# Nanobody design against a Pseudogymnoascus PPPDE domain-containing protein

Target, a PPPDE domain-containing protein from unclassified Pseudogymnoascus: MPRLYIAMYEAGTGNYEHWALCLDDGGGVPTIFEVSGEHGTFEKSAVQDEPRNRLRHKRNIAVGEVNERDIPELLKVIDDAKVDNDTTEWNCQDYVIEILERFTRSASLTRTTRSTNGA

Starting nanobody binder, numbered sequentially along the chain: QVQLVESGGGLVQPGGSLRLSCAASRSISDVIIAGWYRQAPGKERESVASHIKLDITDYADSVKGRFTISRDNAKNTVYLQMNSLKPEDTAVYYCTTRARGSSRTSWGQGTQVTVSS

A model of the two together, with the target as the first chain:
């Protein structure tokens, strides 16, 4: 079953860790969804890569399992997600949470009962 | 500016349980992440547990299976249920929150937990 998780990276210059939303559909390489940059210049991206191999990776946080039938809706929510370069202090964590909140209004996540670092 | 006040600390024997409460001065419904940190004498402050919106949780390896973080938005309160306590859990425990669209973490003043026979 496809797994959704947050990859957390050590803070560079800010007071909070960088987050990326990751989808592992069992086909090998996860897809990483995130914004990068700084206030006023954030840009979203979707890249197939192993989040544990990226610089400053700290840990993965399990979010849940996504039914395969809901993957098209998840991808649509992510594609439609807005980058808020107008709100002071809006950041990469807001981006991830806003996607998850919108997706869960129309679909279910099956939460696992344990957290793993092996994602 | 949210104010956080921890309670529920105290002295407990090894193997015992405590529940910490963190009362917030305003609504926590827009809090993205709430957490508990601890600091033992002579040690650096460390993360213990985090509760991310949508009931996503993360724990330090040393407390997994023994501690449970939760929040009750209706009561504006964050909890840490601590079971199977060990002397190594002795520390001052701090509650933290960070709201949506904020880069600043709010901290409580801490509550002492002492695990000793």
């Amino acid at each position: 079953m496809p797994r959704l998780y947050i990859a957390m990276y050590e803070a560079g210059t800010g007071n909070y860790e960088h987050w990326a939303l990751c989808l592992d559909d069992g086909g090998g390489v996860p897809t990483i969804f995130e914004v990068s940059g700084e206030h006023g210049t954030f840009e979203k991206s979707a890249v197939q890569d192993e989040p544990r191999n990226r610089l400053r990776h700290k840990r993965n946080i399990a979010v849940g399992e996504v039914n395969e039938r809901d993957i098209p809706e998840l991808l649509k929510v992510i594609d439609d997600a807005k980058v808020d370069n107008d709100t002071t202090e809006w950041n990469c964590q807001d981006y991830v949470i806003e996607i998850l909140e919108r997706f869960t209004r129309s679909a279910s996540l099956t939460r696992t009962t344990r957290s793993t670092n092996g994602a | 500016q949210v104010q956080l006040v921890e309670s529920g600390g105290g002295l407990v024997q090894p193997g015992g349980s405590l529940r910490l409460s963190c009362a917030a001065s305003r609504s926590i419904s827009d809090v993205i992440i709430a957490g508990w940190y601890r600091q033992a004498p002579g040690k650096e402050r460390e993360s213990v547990a985090s509760h991310i919106k949508l009931d996503i949780t993360d724990y330090a390896d040393s407390v997994k299976g023994r501690f449970t973080i939760s929040r009750d938005n209706a009561k504006n309160t964050v909890y840490l249920q601590m079971n199977s306590l060990k002397p190594e859990d002795t520390a001052v425990y701090y509650c933290t929150t960070r709201a949506r669209g904020s880069s600043r973490t709010s901290w409580g003043q801490g509550t002492q937990v002492t695990v000793s026979s």

All structures and binding outcomes here are computed predictions, with no affinity measurements behind them.

## Around the target's Ile97 and Glu101

Problem: The binder's Ile32 (CDR1) rests on the target's Ile97, and its Leu54 (CDR2) on Leu100 and Glu101. Does I32F+L54F improve binding?

Solution: No, predicted binding is worse, so the starting design stays. Phe32 reaches the target's Trp19 and Gln93 as well as Ile97, while Phe54 keeps leucine's partners. The rings may fit less comfortably despite touching more, but neither can be blamed individually.

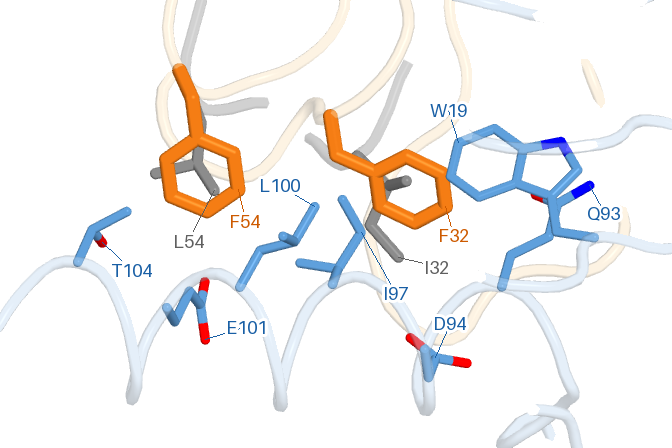
I32F+L54F near the target's Trp19, Ile97, Leu100 and Glu101, with old side chains gray, new ones orange and target residues blue. Only one of the repeated predictions is pictured each time, with dashes for its possible hydrogen bonds; a bond that most other predictions lack is treated as absent in the text.

Problem: The binder's Arg100 (CDR3) forms salt bridges with the target's Glu98 and Glu101. Would you expect R100M to help engagement?

Solution: No, it should hinder engagement. Met100 lies against the target's Ile97, and the binder's Ser103 stops packing against Glu89. Hydrophobic contact seems a poor substitute for positive charge beside this acidic stretch of helix.

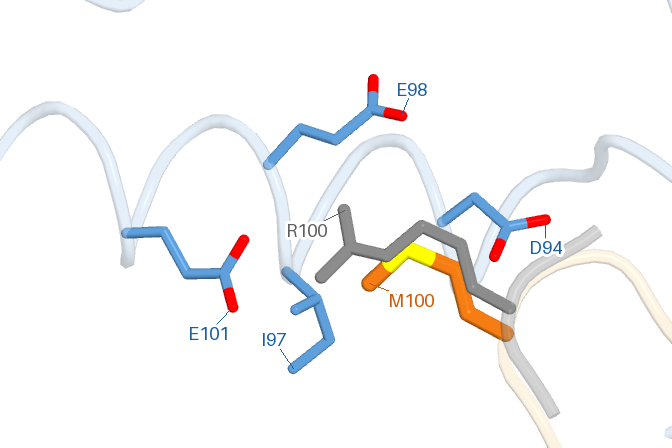
R100M with the target's Ile97, Glu98 and Glu101.

Problem: The binder's Asp55 (CDR2) only grazes the target's Arg111. True or false: D55N weakens binding.

Solution: False; predicted binding barely shifts, and the mutation is not kept. Asn55 finds no lasting partner. It preserves aspartate's size while removing the charge, which suggests that this charge contributes little.

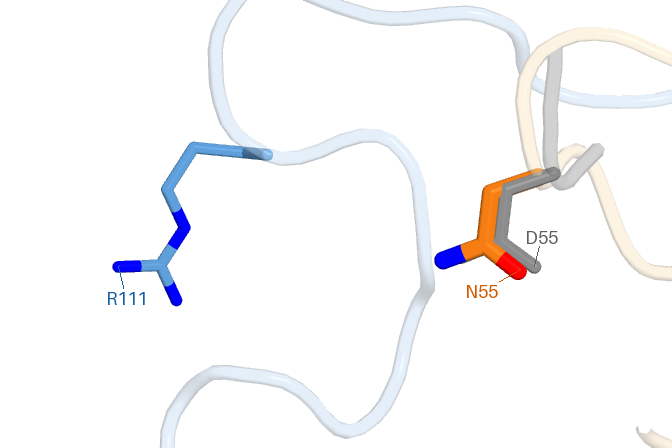
D55N beside the target's Arg111.

Problem: R100V replaces the binder's arginine that pairs with the target's Glu98 and Glu101. Does binding get worse or better?

Solution: Worse, the prediction says. Val100 just brushes the target's Asp94, and the binder's Ser103 again stops packing against Glu89. Both long and short nonpolar replacements fall behind, pointing to the lost charge as the likely cause.

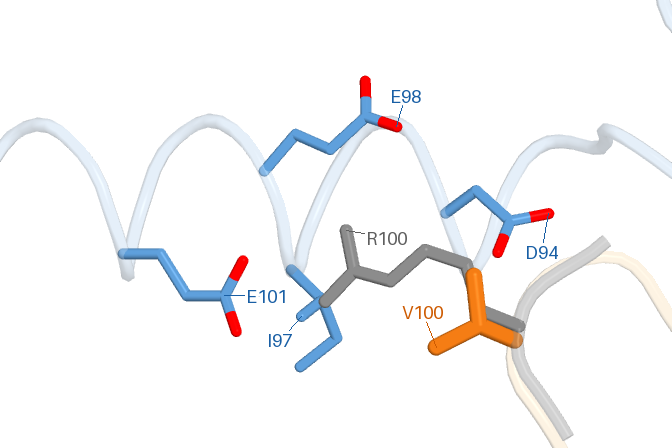
R100V with the target's Asp94, Glu98 and Glu101.

## CDR3 and the edge of CDR2

Problem: In CDR3, the backbone of Gly101 hydrogen-bonds to the target's Asp94. Ser103 sits against the target's Tyr16 and Glu89, bonding to the latter through its backbone. Does G101T+S103Y give better affinity than the starting design has?

Solution: No, far poorer predicted affinity. Thr101 only skims the target's Glu89, Tyr103 lies against Thr88 and Glu89, and both backbone hydrogen bonds disappear. Branching at 101, bulk at 103 or both may displace the loop.

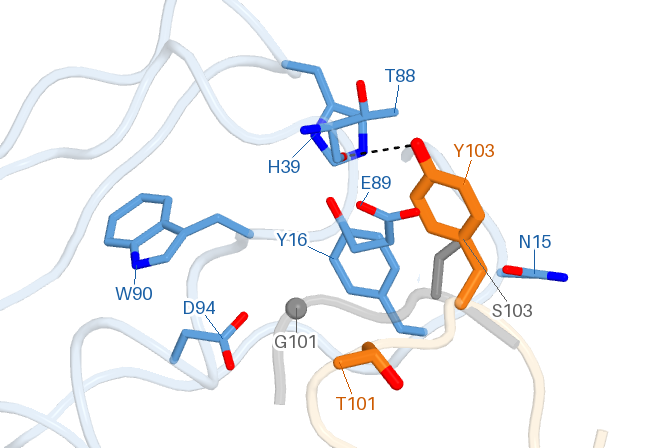
G101T+S103Y among the target's Tyr16, Thr88, Glu89 and Asp94.

Problem: The binder's Arg98 (CDR3) leans on the target's Tyr16 and hydrogen-bonds to Gln93. Does the R98K variant lose affinity?

Solution: No, it gains predicted affinity and becomes the best design so far. Lys98 keeps the Gln93 bond but leaves Tyr16. The binder's Ser103 gains hydrogen bonds to the target's Asn91 and the Glu89 backbone, although Arg100 loses its bridge to Glu98. The slimmer lysine may let CDR3 settle more favorably.

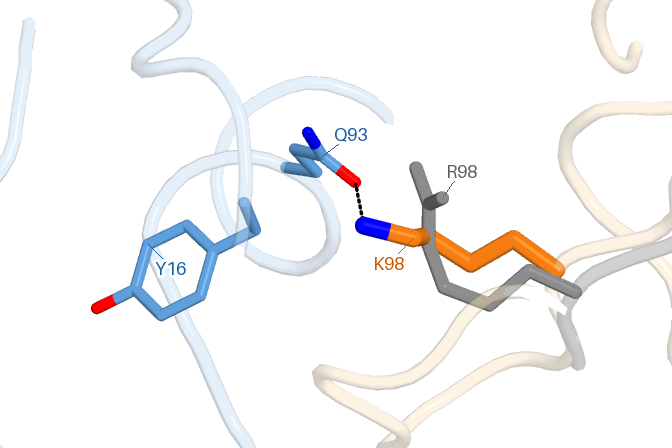
R98K with the target's Tyr16 and Gln93.

Problem: The binder's Thr57 (CDR2) lightly touches the target's Ile61. Its Ser103 now rests on Tyr16 and hydrogen-bonds to His39, Glu89 and Asn91. Does T57L+S103T improve binding?

Solution: Yes, predicted binding improves, and both mutations join R98K in the best design so far. Leu57 remains marginal. Thr103 gives up the bonds to His39 and Asn91, but nestles against Tyr16, Glu89 and Asn91 while still bonding to Glu89. The backbone of the binder's Ser102 also bonds to Asn91. Threonine's extra methyl may improve the fit, though the two mutations' effects are not separated.

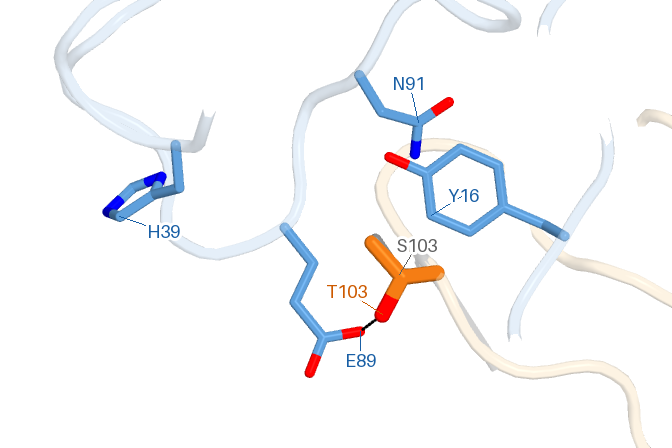
S103T among the target's Tyr16, His39, Glu89 and Asn91.

Problem: The binder's Arg104 (CDR3) has only slight contact with the target's Glu89. Would you expect R104F to help engagement?

Solution: No, it should greatly hinder engagement. Phe104 has no stable contact with the target. Elsewhere, the binder's Ile32 leaves Ile97, Lys98 loses its bond to Gln93, and Thr103 loses its backbone bond to Glu89. Arginine may support the loop's shape or complement the nearby negative charge.

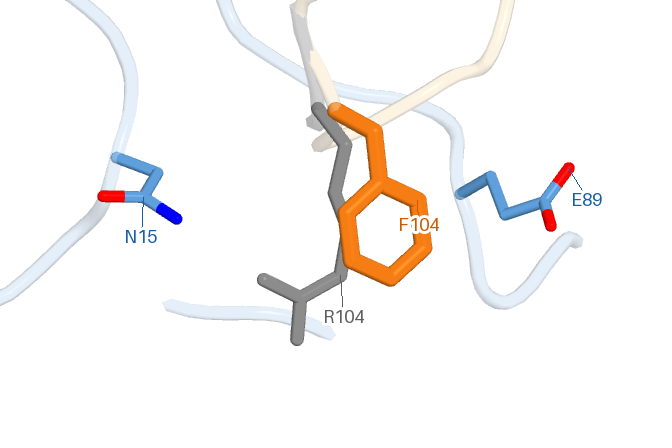
R104F near the target's Asn15 and Glu89.

## The target's strands and their surroundings

Problem: In CDR2, Ile52 lies against the target's Trp19 and Ile61, and Ile56 against Val63. True or false: I52A+I56W weakens binding.

Solution: True, predicted binding becomes far weaker. The variant cannot be placed reliably on the target, so its contacts are unknown. Alanine could leave a cavity on this hydrophobic patch, tryptophan could crowd it, or both.

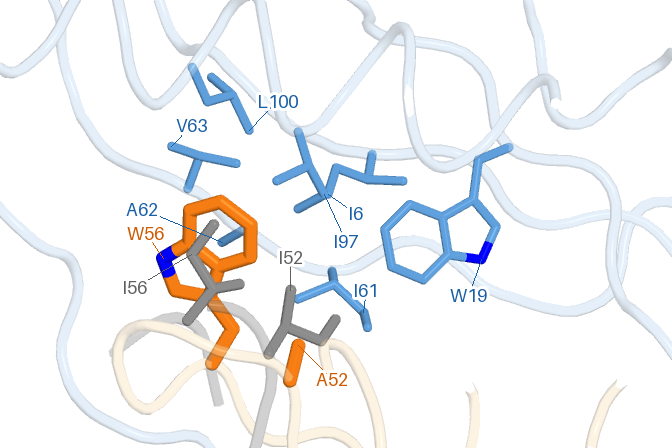
I52A+I56W with the target's Trp19, Ile61 and Val63.

Problem: The binder's Asp58 (CDR2) forms a salt bridge with the target's Arg59 and touches Ile61. Does binding get worse or better with D58S?

Solution: Much worse, according to the prediction, and no trustworthy binding arrangement emerges. Serine is polar but cannot form a salt bridge, so the pairing with Arg59 may be an important anchor.

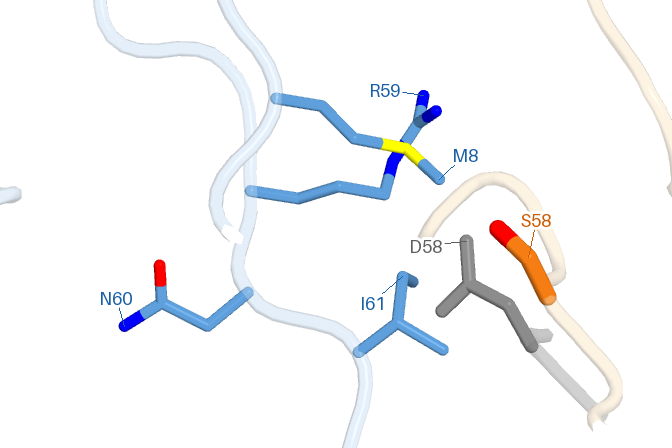
D58S near the target's Arg59 and Ile61.

Problem: D55F puts an aromatic ring where the binder's aspartate grazes the target's Arg111. Does it give better affinity than the best design so far has?

Solution: No, modelled affinity is far poorer. Phe55 does lie against Arg111, but the binder's Lys53 comes away from Ile97 and Thr103 loses its backbone bond to Glu89. Since asparagine was tolerated, the ring's bulk or hydrophobicity is a likelier cause than the missing charge.

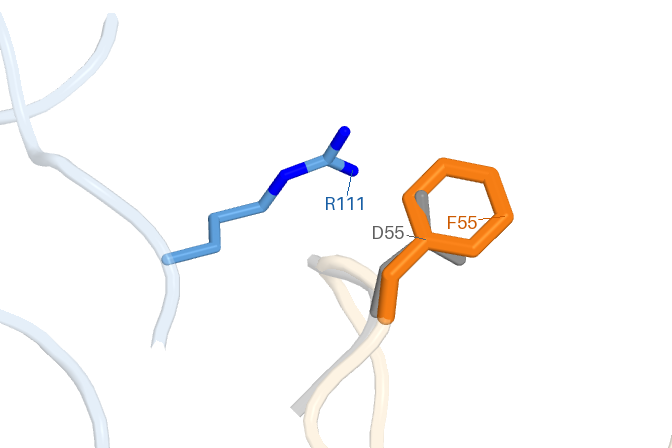
D55F beside the target's Arg111.

Problem: The binder's Ile33 (CDR1) rests on the target's Trp19. Does the I33V variant lose affinity?

Solution: No, predicted affinity is roughly preserved, and Ile33 stays. Valine still meets Trp19, so a slightly shorter branched hydrophobic side chain seems sufficient.

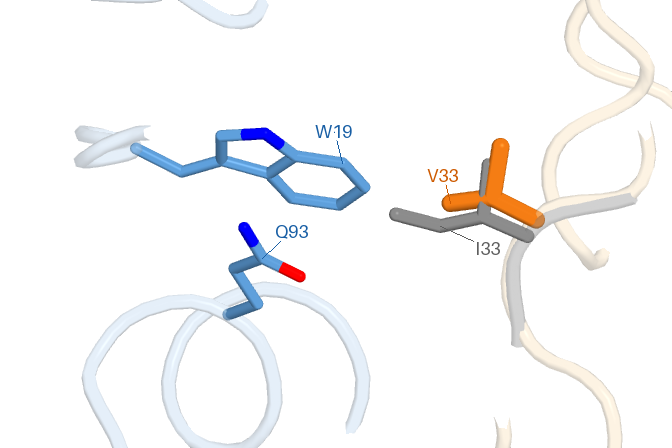
I33V with the target's Trp19 and Gln93.

## Across CDR2 and CDR3

Problem: The binder's Thr103 fits against the target's Tyr16, Glu89 and Asn91, bonding to Glu89 through both side chain and backbone. Does T103G improve binding?

Solution: No, it makes predicted binding worse. Gly103 retains only backbone bonding to Glu89. The binder's Ser102 loses its bond to Asn91, and Lys98 trades Gln93 for a salt bridge with Asp94. Threonine's side chain probably helps seat the surrounding loop.

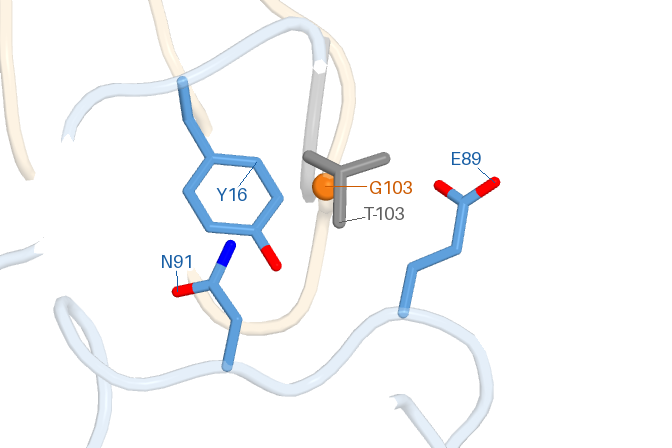
T103G with the target's Tyr16, Glu89 and Asn91.

Problem: The binder's Leu54 covers the target's Leu100 and Glu101, and its backbone now bonds to Arg111. Would you expect L54A to help engagement?

Solution: No, it should hinder engagement severely. Ala54 keeps Leu100 and the backbone bond but no longer reaches Glu101. The binder's Ile52 picks up Ile97, while Lys53 loses its salt bridge to Glu101. Leucine seems to fill space along the helix and help position that neighboring charge pair.

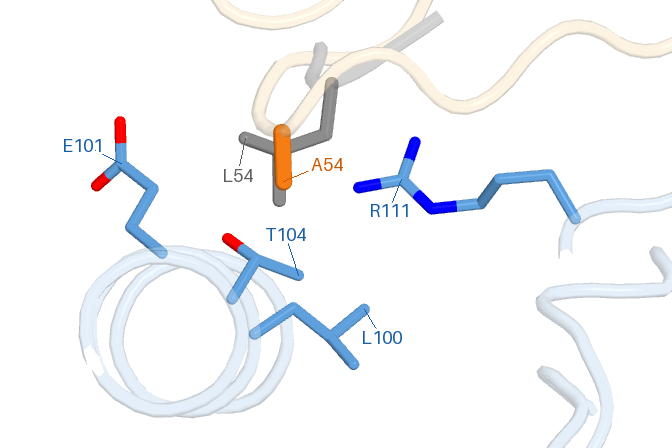
L54A with the target's Leu100, Glu101 and Arg111.

Problem: The binder's Asp55 is marginally in touch with the target's Arg111, and its Arg100 pairs with Glu101. True or false: D55S+R100V weakens binding.

Solution: True, the computed binding is far weaker, with no dependable placement on the target. R100V was already unfavorable alone in the starting design, so losing its charge plausibly contributes. The share due to D55S is unknown.

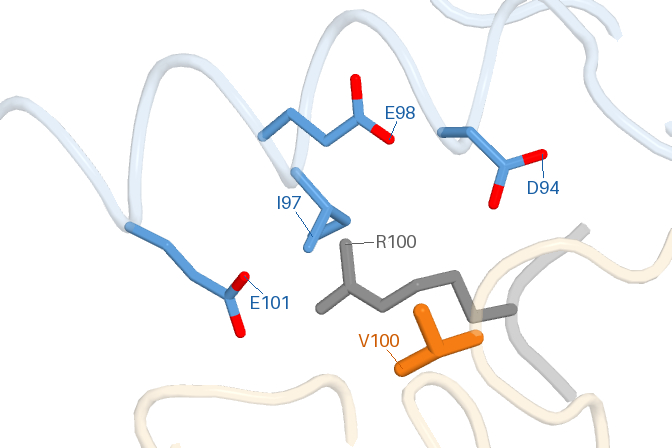
R100V near the target's Ile97, Glu98 and Glu101.

Problem: D58F replaces the binder's aspartate that pairs with the target's Arg59 and touches Ile61. Does binding get worse or better?

Solution: Far worse, by prediction. Phe58 lies against both residues but supplies no salt bridge. The binder's Thr105 gains a bond to the target's Asn15 backbone, while Thr103 loses its backbone bond to Glu89. Covering Arg59 apparently cannot replace complementing its charge.

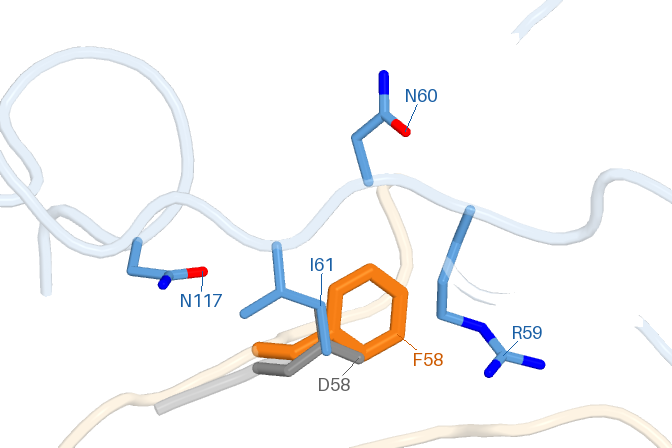
D58F with the target's Arg59 and Ile61.

Problem: D58P puts proline at that same binder position, where aspartate meets the target's Arg59 and Ile61. Does it give better affinity than the best design so far has?

Solution: No, predicted affinity is much poorer, and the binding geometry is uncertain. Proline may distort the backbone, but the feature it shares with serine and phenylalanine is the absence of negative charge.

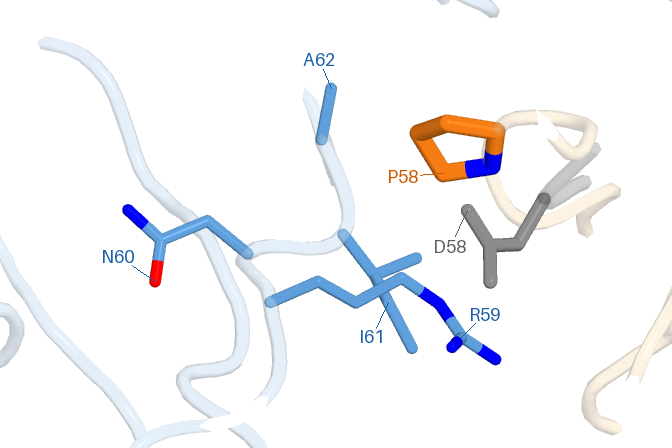
D58P, laid onto the earlier design's pose, near the target's Arg59 and Ile61.

Problem: The binder's Gly101 bonds to the target's Asp94 through its backbone. Does the G101N variant lose affinity?

Solution: No, it gains predicted affinity and becomes the best design so far. Asn101 preserves the Asp94 bond and adds contact with the target's Thr87, which may explain the gain. There is evidently room for a side chain here, despite the earlier result with G101T+S103Y.

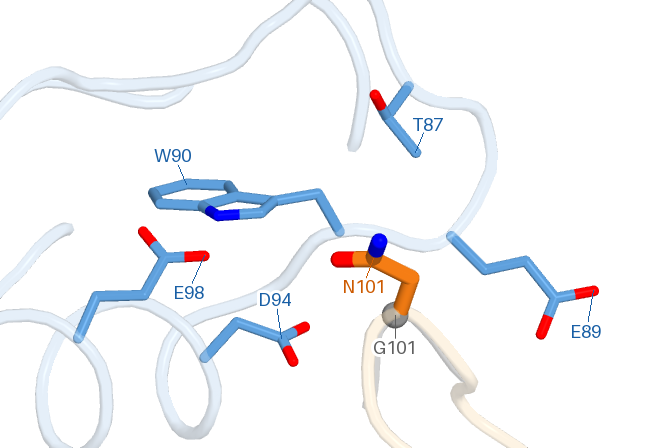
G101N with the target's Thr87 and Asp94.

Problem: The binder's Leu54 rests on the target's Leu100 and Glu101, with a backbone bond to Arg111. Its Thr103 rests on Tyr16 and Glu89 and hydrogen-bonds to Glu89. Does L54W+T103W improve binding?

Solution: No, it makes predicted binding far worse. Trp54 extends onto Ile97 but loses the Arg111 bond, and Trp103 merely lies against Glu89. The binder's Lys53 leaves Ile97, Asn101 leaves Thr87, and Lys98 switches from Gln93 to Asp94. Either large ring, or both, may force the loops out of place.

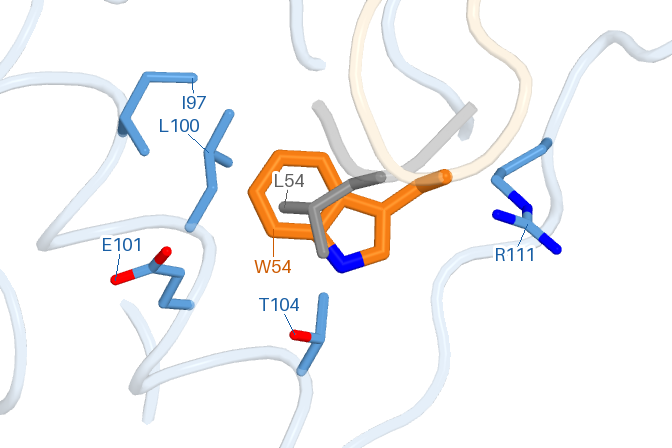
L54W with the target's Ile97, Leu100, Glu101 and Arg111.

## The interface as a whole

The best design overall carries T57L+R98K+G101N+S103T. It is predicted to bind far better than the starting design, with a confidently modelled interface.

Final binder sequence: QVQLVESGGGLVQPGGSLRLSCAASRSISDVIIAGWYRQAPGKERESVASHIKLDILDYADSVKGRFTISRDNAKNTVYLQMNSLKPEDTAVYYCTTKARNSTRTSWGQGTQVTVSS

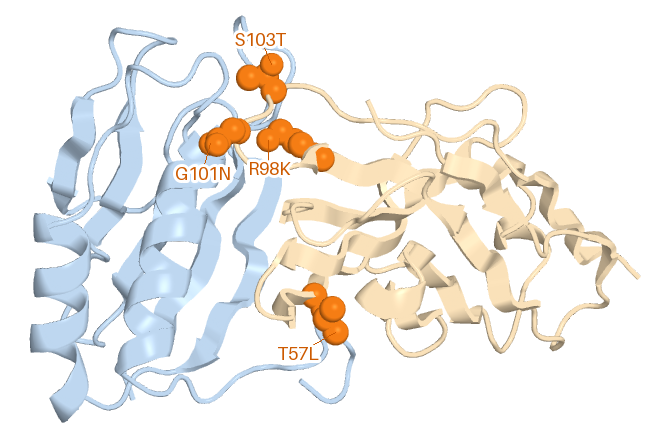
The final complex, with the target pale blue, the binder pale orange and the side chains that differ from the start shown as orange spheres.

Against the target's hydrophobic Trp19, Ile61, Val63, Ile97 and Leu100, the predictions favor medium-sized aliphatic side chains: isoleucine at binder positions 32, 52 and 56, isoleucine or valine at 33, and leucine at 54. The evidence at 32, 52 and 56 comes only from paired mutations.

They also favor complementary charges, with the binder's Asp58 facing the target's Arg59, and its Lys53 and Arg100 facing Glu101. In CDR3, the preferred arrangement has Lys98 bonding to the target's Gln93, Asn101 meeting Thr87 and Asp94, the Ser102 backbone bonding to Asn91, and a small hydroxyl-bearing residue at 103 against Tyr16 and Glu89.

The modelled results argue against removing the charges at binder positions 58 and 100, shrinking 54 to alanine or 103 to glycine, and adding aromatic bulk, since every variant that introduces an aromatic residue falls behind. That caution extends to the rim, where the predictions favor keeping a small polar residue at 55 and arginine at 104, even though both hardly touch the target.